# Shaping a nanobody against a BlaI/MecI/CopY family regulator

An arginine on a β-strand is the landmark of this site, offering a partner both a positive charge and a stretch of backbone for hydrogen bonding. It belongs to our target, a BlaI/MecI/CopY family transcriptional regulator from Actinomycetota. All structures and binding effects here are computed by a structure prediction model, not measured at the bench.

Target: MAKKPVLEMKIMDILWDAGTGLTPGEVRDRMGVEHQVAYTTVMTVMVRLLKKGRLARTRRGRAYSYEPTENRAEYVARRMEELLHAAGDRSTALARFLENLSASERHDVRRALDEQ

Starting nanobody: QVQLVESGGGSVQAGGSLRLSCVASGDIFSSRPMGWFRQAPGKEREGVAALRAPTGHTYYADSVKGRFTVSLDNAKNTVYLQMNSLKPEDTALYYCAAAPRPGVISLVPEDYGYWGQGTQVTVSA

The predicted pose of the binder on its target:
Amino acid sequence: MAKKPVLEMKIMDILWDAGTGLTPGEVRDRMGVEHQVAYTTVMTVMVRLLKKGRLARTRRGRAYSYEPTENRAEYVARRMEELLHAAGDRSTALARFLENLSASERHDVRRALDEQ
Amino acid sequence: QVQLVESGGGSVQAGGSLRLSCVASGDIFSSRPMGWFRQAPGKEREGVAALRAPTGHTYYADSVKGRFTVSLDNAKNTVYLQMNSLKPEDTALYYCAAAPRPGVISLVPEDYGYWGQGTQVTVSA
Repeated sequence: MAKKPVLEMKIMDILWDAGTGLTPGEVRDRMGVEHQVAYTTVMTVMVRLLKKGRLARTRRGRAYSYEPTENRAEYVARRMEELLHAAGDRSTALARFLENLSASERHDVRRALDEQ
Repeated sequence: QVQLVESGGGSVQAGGSLRLSCVASGDIFSSRPMGWFRQAPGKEREGVAALRAPTGHTYYADSVKGRFTVSLDNAKNTVYLQMNSLKPEDTALYYCAAAPRPGVISLVPEDYGYWGQGTQVTVSA
């Protein structure tokens, strides 16, 4: 039995990977057999995500198509900012974060800062 | 009582521009999502653009992306729909709507609880 936060995140991952709006049925189909979640449960969680402002919806045929209001990078960046503000000592948190970057990630950070 | 009043409709040739306005009685848009909708004769009402105050997130129907822009002037309790590069298929009665609850951004008419009377937009070839 999946907990609500796990199911919400699974649904968001499916929607981000799709790159287009999906109906609850299409989301459920992409969950695979190991997640055997009822259609009505998927729909209920997607409506909850809509009410939280994490999804937007439009009509597609006889069903609603849902898509994220933020892409994955935007969501992650917002969560990183929230965590950093909660850190108390932002300089120490940043230093520890930077210490654990791969060479590839360090290059990406350097490039992003240079483009400022 | 809460009222929404649209204005700015009219006739224009294809390729032209119009700006629609929607004024609310009371401070309704500062805390509620809004949407612009349209209905052509013989067709169902369809979502055009939505805006979620105060965050400013917007969501557009594919048919109008890049041509239409929704914006909010919170001080005037007024929402605008700037319509550029108009096409004959944009001809419709345009409605302003507000959601009954905060947080929802949607192009589905059933998600909205307050509606204006509509303003006609006619685009000739």

Numbering runs sequentially along each chain rather than following an antibody scheme. Mutations are always in the nanobody, and each step is compared with the current lead, the best design so far.

At the start, the nanobody's CDR3 lies along the target strand carrying that arginine, R57, and reaches the neighboring helix at L50 and K51. CDR2 meets the target's G53, A56, R57 and E67.

## 1. What do G103->T, I105->P and L107->I do in CDR3?

Prediction: Binding is computed to be weaker. In the lead, G103 and L107 make backbone hydrogen bonds to target G53 and R57, while I105 rests on target A56. Proline removes a backbone NH and may disturb strand pairing, but the variant has no reliable pose, and the three effects cannot be separated.

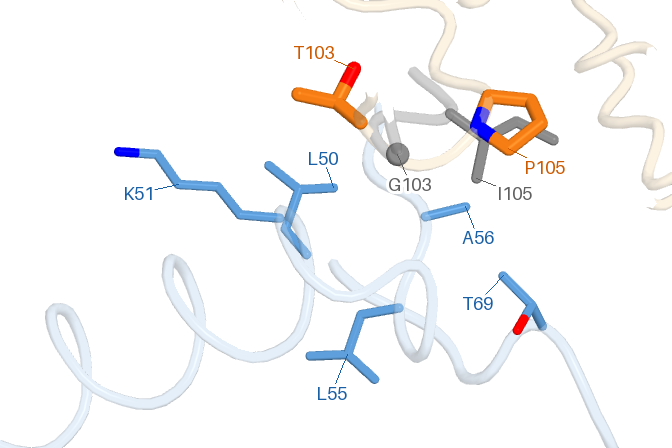
G103->T and I105->P near target L50, K51 and A56, with old side chains gray, new ones orange and target residues blue. Only one of the repeated predictions is pictured each time, with dashes for its possible hydrogen bonds; a bond that most other predictions lack is treated as absent in the text.

## 2. How does the lead take R52->Y, Y59->V and S106->N?

Prediction: The combination is predicted to be damaging. In CDR2, R52 hydrogen-bonds to the target's G53 backbone and Y59 covers target A56, R57 and E67; CDR3's S106 only grazes target R57. Valine offers less surface than tyrosine, a possible cost, though the new contacts are uncertain.

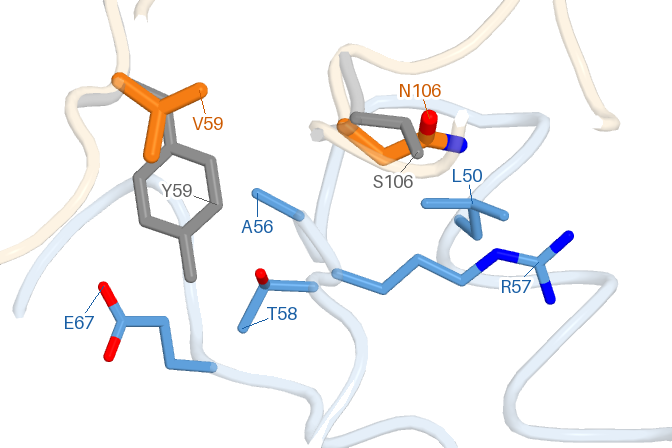
Y59->V and S106->N beside target A56, R57 and E67.

## 3. What about G103->L alone?

Prediction: This variant is predicted to bind worse. The glycine's backbone bonds to target G53, and adding a side chain may disturb that arrangement in this particular design. The model cannot place the variant with confidence.

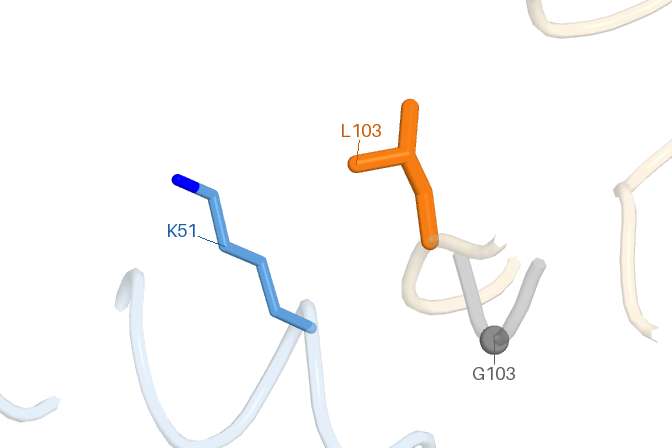
G103->L next to target K51.

## 4. And S31->R, G103->L and I105->V together?

Prediction: Predicted binding is weaker. CDR1's S31 has no lasting target contact, and valine shortens the side chain lying on target A56. With no dependable pose, and leucine already costly here by itself, we learn little about the other two mutations.

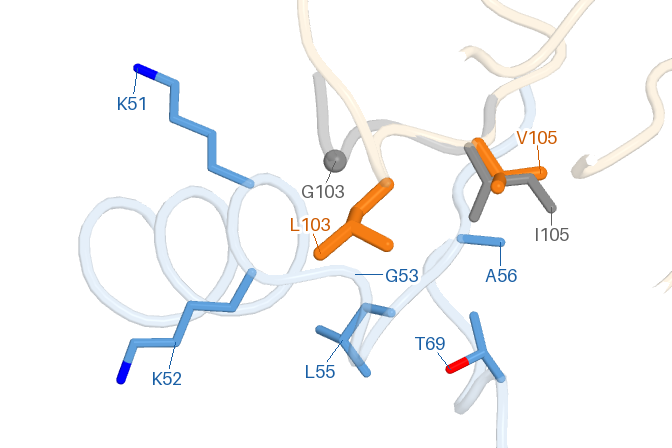
G103->L and I105->V near target K51, G53 and A56.

## 5. Where do Y59->F, G103->N and S106->R take us?

Prediction: The set is computed to be unfavorable. Y59 keeps its ring but loses its hydroxyl, the glycine bonded to target G53 gains a polar side chain, and a positive charge arrives near target R57. The pose is too uncertain to single out a cause.

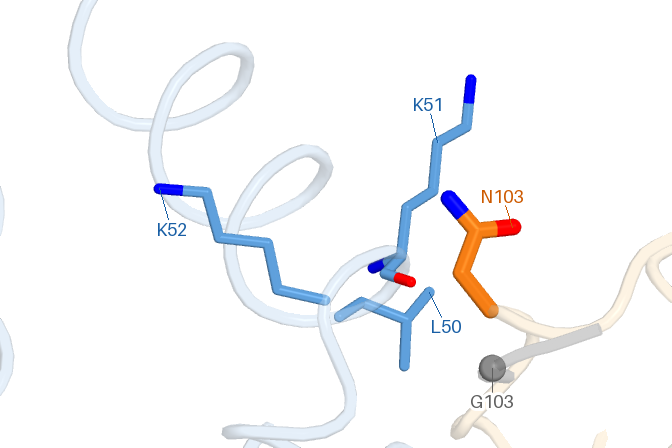
G103->N beside target L50, K51 and K52.

## 6. What does S106->R do by itself?

Prediction: The nanobody is predicted to bind more weakly. Serine just brushes target R57, so a long, positive replacement could bring crowding or repulsion. That is an inference, since no trustworthy pose emerges.

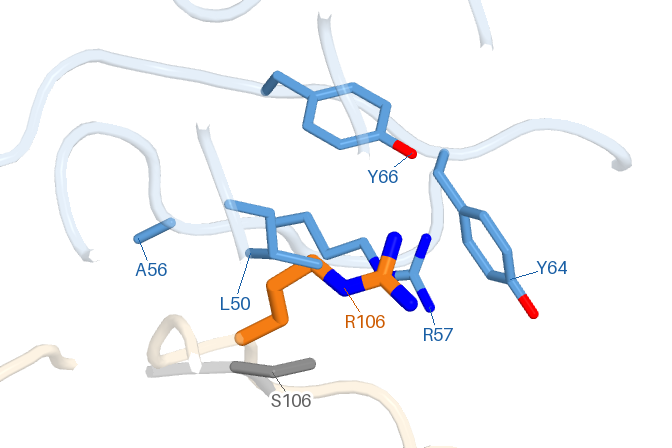
S106->R among target L50, R57 and Y64.

## 7. What follows from D111->N?

Prediction: This CDR3 mutation is predicted to be damaging. D111 forms a salt bridge with target R57, and asparagine keeps roughly its shape while removing its charge. The new geometry is unresolved, but the comparison suggests that the charge matters.

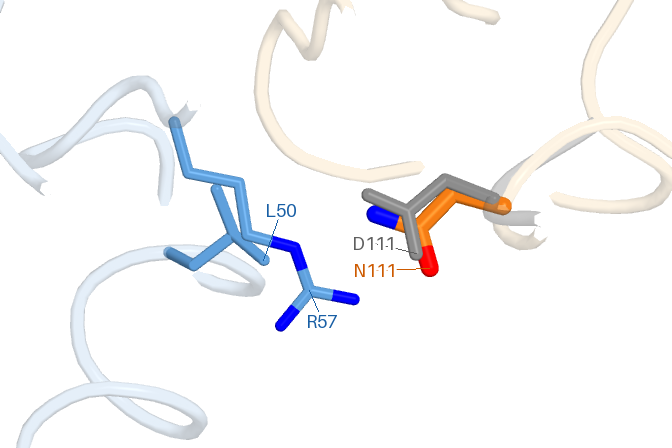
D111->N near target L50 and R57.

## 8. How does F29->I fare in CDR1?

Prediction: It is predicted to be tolerated, with essentially no change. Neither side chain touches the target consistently, and both are hydrophobic. The lead keeps F29.

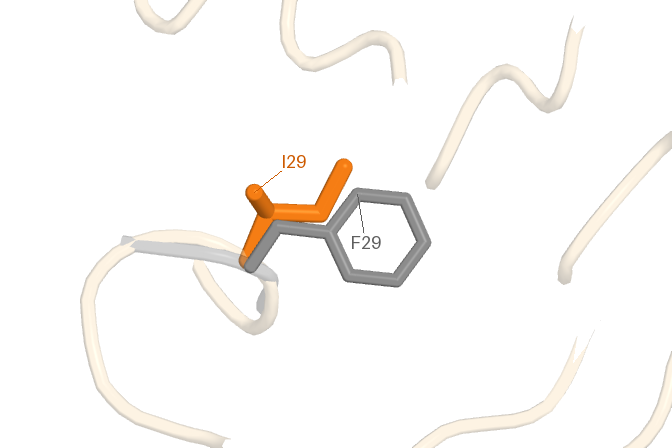
F29->I, with no target residue close enough to show.

## 9. What comes of V104->M, L107->I and D111->F?

Prediction: Predicted binding is worse. In the lead, V104 sits against target L50 and K51, and L107 against target T58. Phenylalanine cannot reproduce D111's salt bridge to target R57, which may contribute, although the variant's placement is unclear.

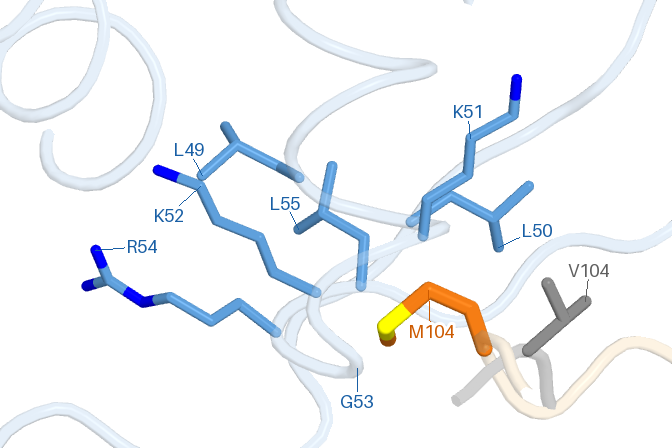
V104->M facing target L50, K51 and G53.

## 10. What happens with R52->K, Y59->F and L107->M?

Prediction: Predicted binding stays about level. The swaps preserve a positive charge by target G53, a ring over target A56 and a hydrophobic side chain by target T58. That may explain the tolerance, but the contacts cannot be confirmed, and the lead stands.

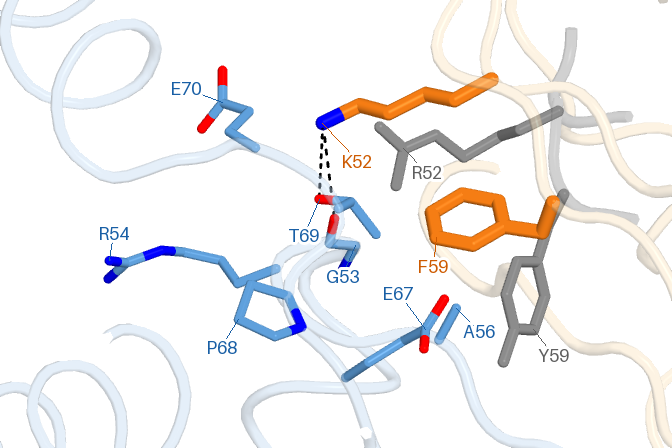
R52->K and Y59->F near target G53, A56 and E67.

## 11. What does H57->Y do in CDR2?

Prediction: The variant is predicted to bind more tightly. Histidine makes no stable target contact, whereas tyrosine lies against target T69. The nanobody's I105 also gains a backbone hydrogen bond to target R57, so the larger ring may help seat CDR3 along the strand. Y57 enters the current lead.

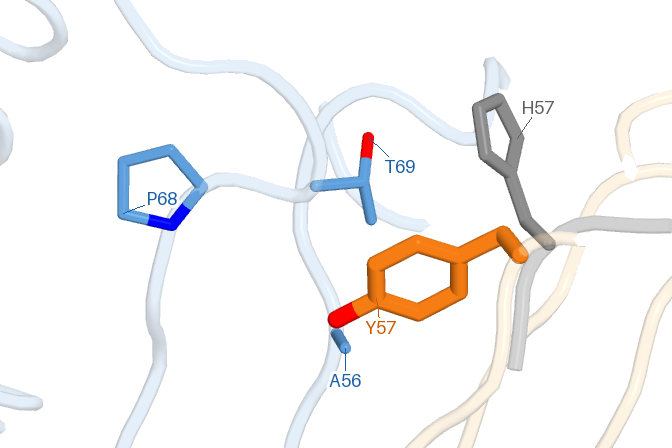
H57->Y beside target A56, P68 and T69.

## 12. How about R52->S, V104->M and S106->W?

Prediction: Predicted binding is far weaker. The lead's R52 now only skims target K52 and G53, while V104 still contacts target L50 and K51. Tryptophan may be too bulky beside target R57, but without a credible pose the blame remains shared.

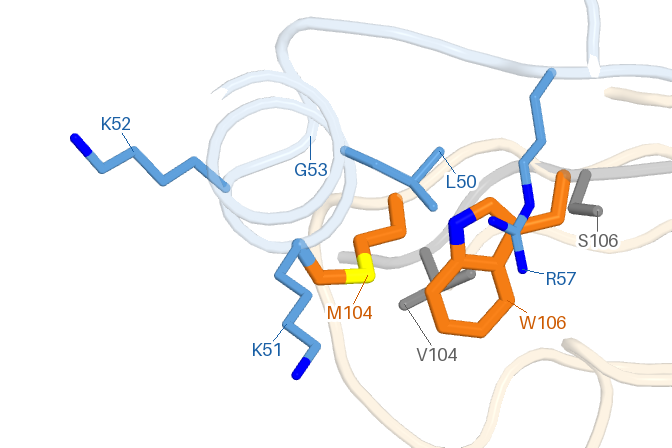
V104->M and S106->W near target L50, K51 and R57.

## 13. What is the effect of S106->Q?

Prediction: It is computed to be highly unfavorable, and the model settles on no convincing pose. Glutamine is neutral, so repulsion from target R57 cannot explain every loss here. All replacements tried exceed serine in size, suggesting limited room despite serine's faint contact.

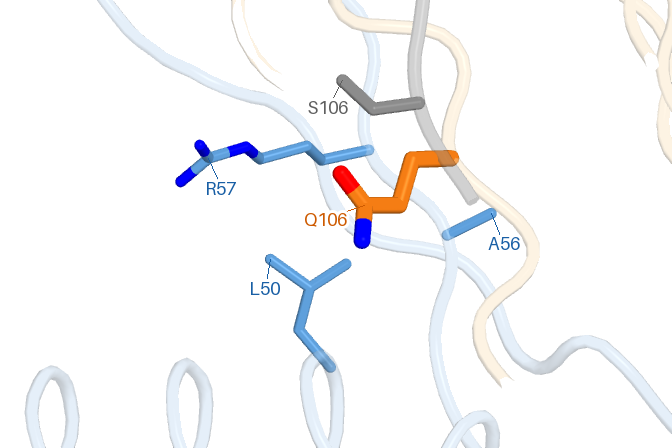
S106->Q beside target L50, A56 and R57.

## 14. What do R52->K, Y59->V and E110->D bring?

Prediction: This design is predicted to bind much worse. Valine removes the ring covering target A56, R57 and E67, and aspartate shortens the CDR3 acid that pairs with target R59. Either could matter, as could the lysine; the new interface is too uncertain to tell.

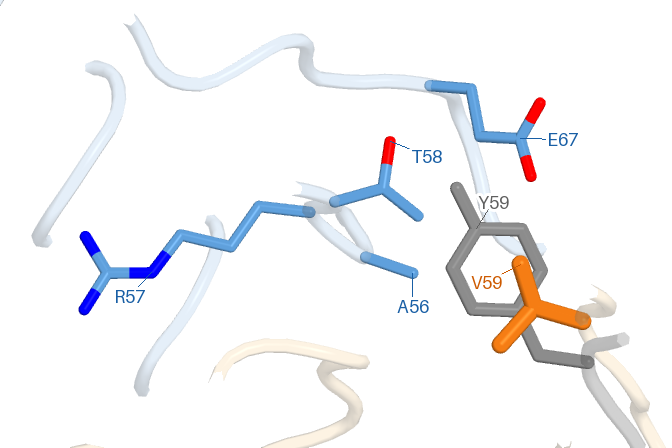
Y59->V over target A56, R57 and E67.

## 15. What happens with Y57->L?

Prediction: The mutation is predicted to be severely damaging. It removes the tyrosine resting on target T69, and leucine's position cannot be established. Since tyrosine outperforms both histidine and leucine, a large, flat side chain seems to suit this spot.

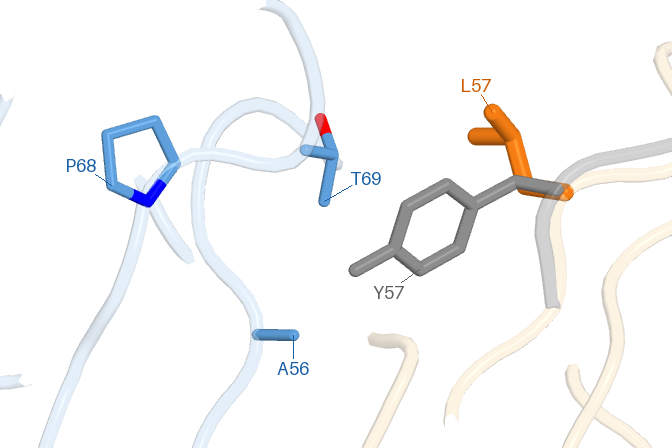
Y57->L near target A56, P68 and T69.

## 16. How does R32->Y play out in CDR1?

Prediction: Predicted binding is stronger. Neither residue holds a contact with the target, and the nanobody's V104 even loses its packing against target K51, so the contacts do not explain the gain. Removing a positive charge might help with such a basic site. Y32 is carried forward.

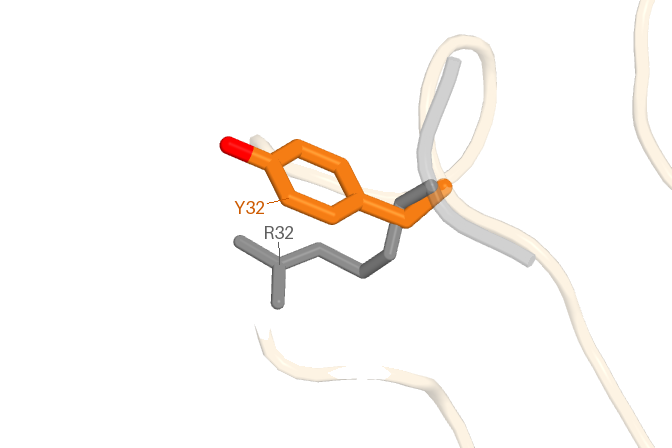
R32->Y, with no target residue within drawing range.

## 17. What do P54->S, G103->L and I105->V do together?

Prediction: The combination is predicted to be advantageous, and all three are kept. CDR2's position 54 makes no regular target contact before or after. G103 by now only brushes target L50 and G53, while leucine packs against target K52, plausibly along the lysine's hydrocarbon stem. V105 retains the contact with target A56 and the backbone bond to target R57.

No single mutation can take the credit. Still, G103->L is computed to be unfavorable in step 3, so its effect probably depends on the surrounding sequence.

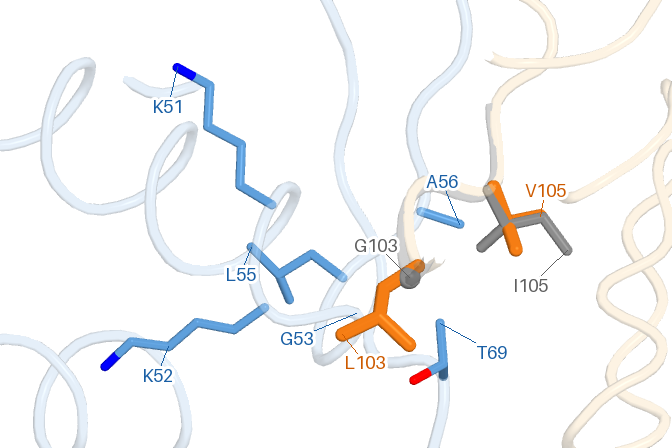
G103->L and I105->V beside target K52, G53 and A56.

## What does this target want from a binder?

The best design overall carries R32->Y, P54->S, H57->Y, G103->L and I105->V. It is predicted to bind far better than the start, with moderate confidence in its interface.

Final nanobody: QVQLVESGGGSVQAGGSLRLSCVASGDIFSSYPMGWFRQAPGKEREGVAALRASTGYTYYADSVKGRFTVSLDNAKNTVYLQMNSLKPEDTALYYCAAAPRPLVVSLVPEDYGYWGQGTQVTVSA

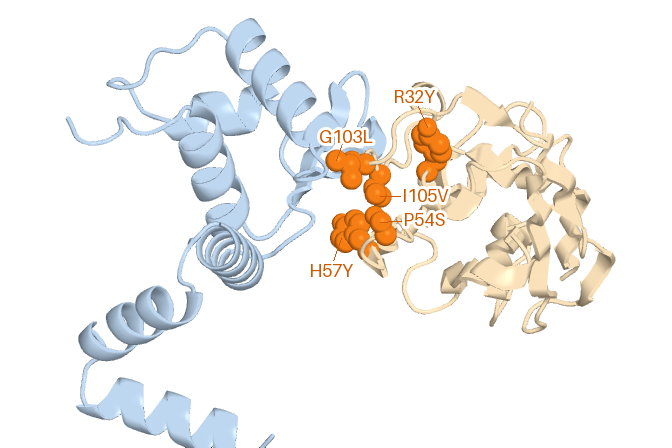
The final complex, with the target pale blue, the nanobody pale orange and the mutated side chains as orange spheres.

The predictions favor a CDR3 that pairs with the target's strand, with V105 and L107 hydrogen-bonding to the backbone of target R57. Hydrophobic side chains flank that pairing: L103 on target K52, V104 on target L50, and V108 on target R57, T58 and Y64. Two acids, E110 and D111, meet target R59 and R57 respectively, though only D111 is tested alone.

In CDR2, the predictions favor tyrosine at 57, against target A56 and T69, and probably an aromatic ring at 59, across target A56 to T58 and E67. The nanobody's R52 adds a hydrogen bond to target G53, while its R101 sits near the like-charged target K51, an untested pairing. Away from the interface, tyrosine is preferred to arginine at nanobody position 32.

The predictions argue against enlarging S106, neutralizing D111 or trading Y57 for leucine.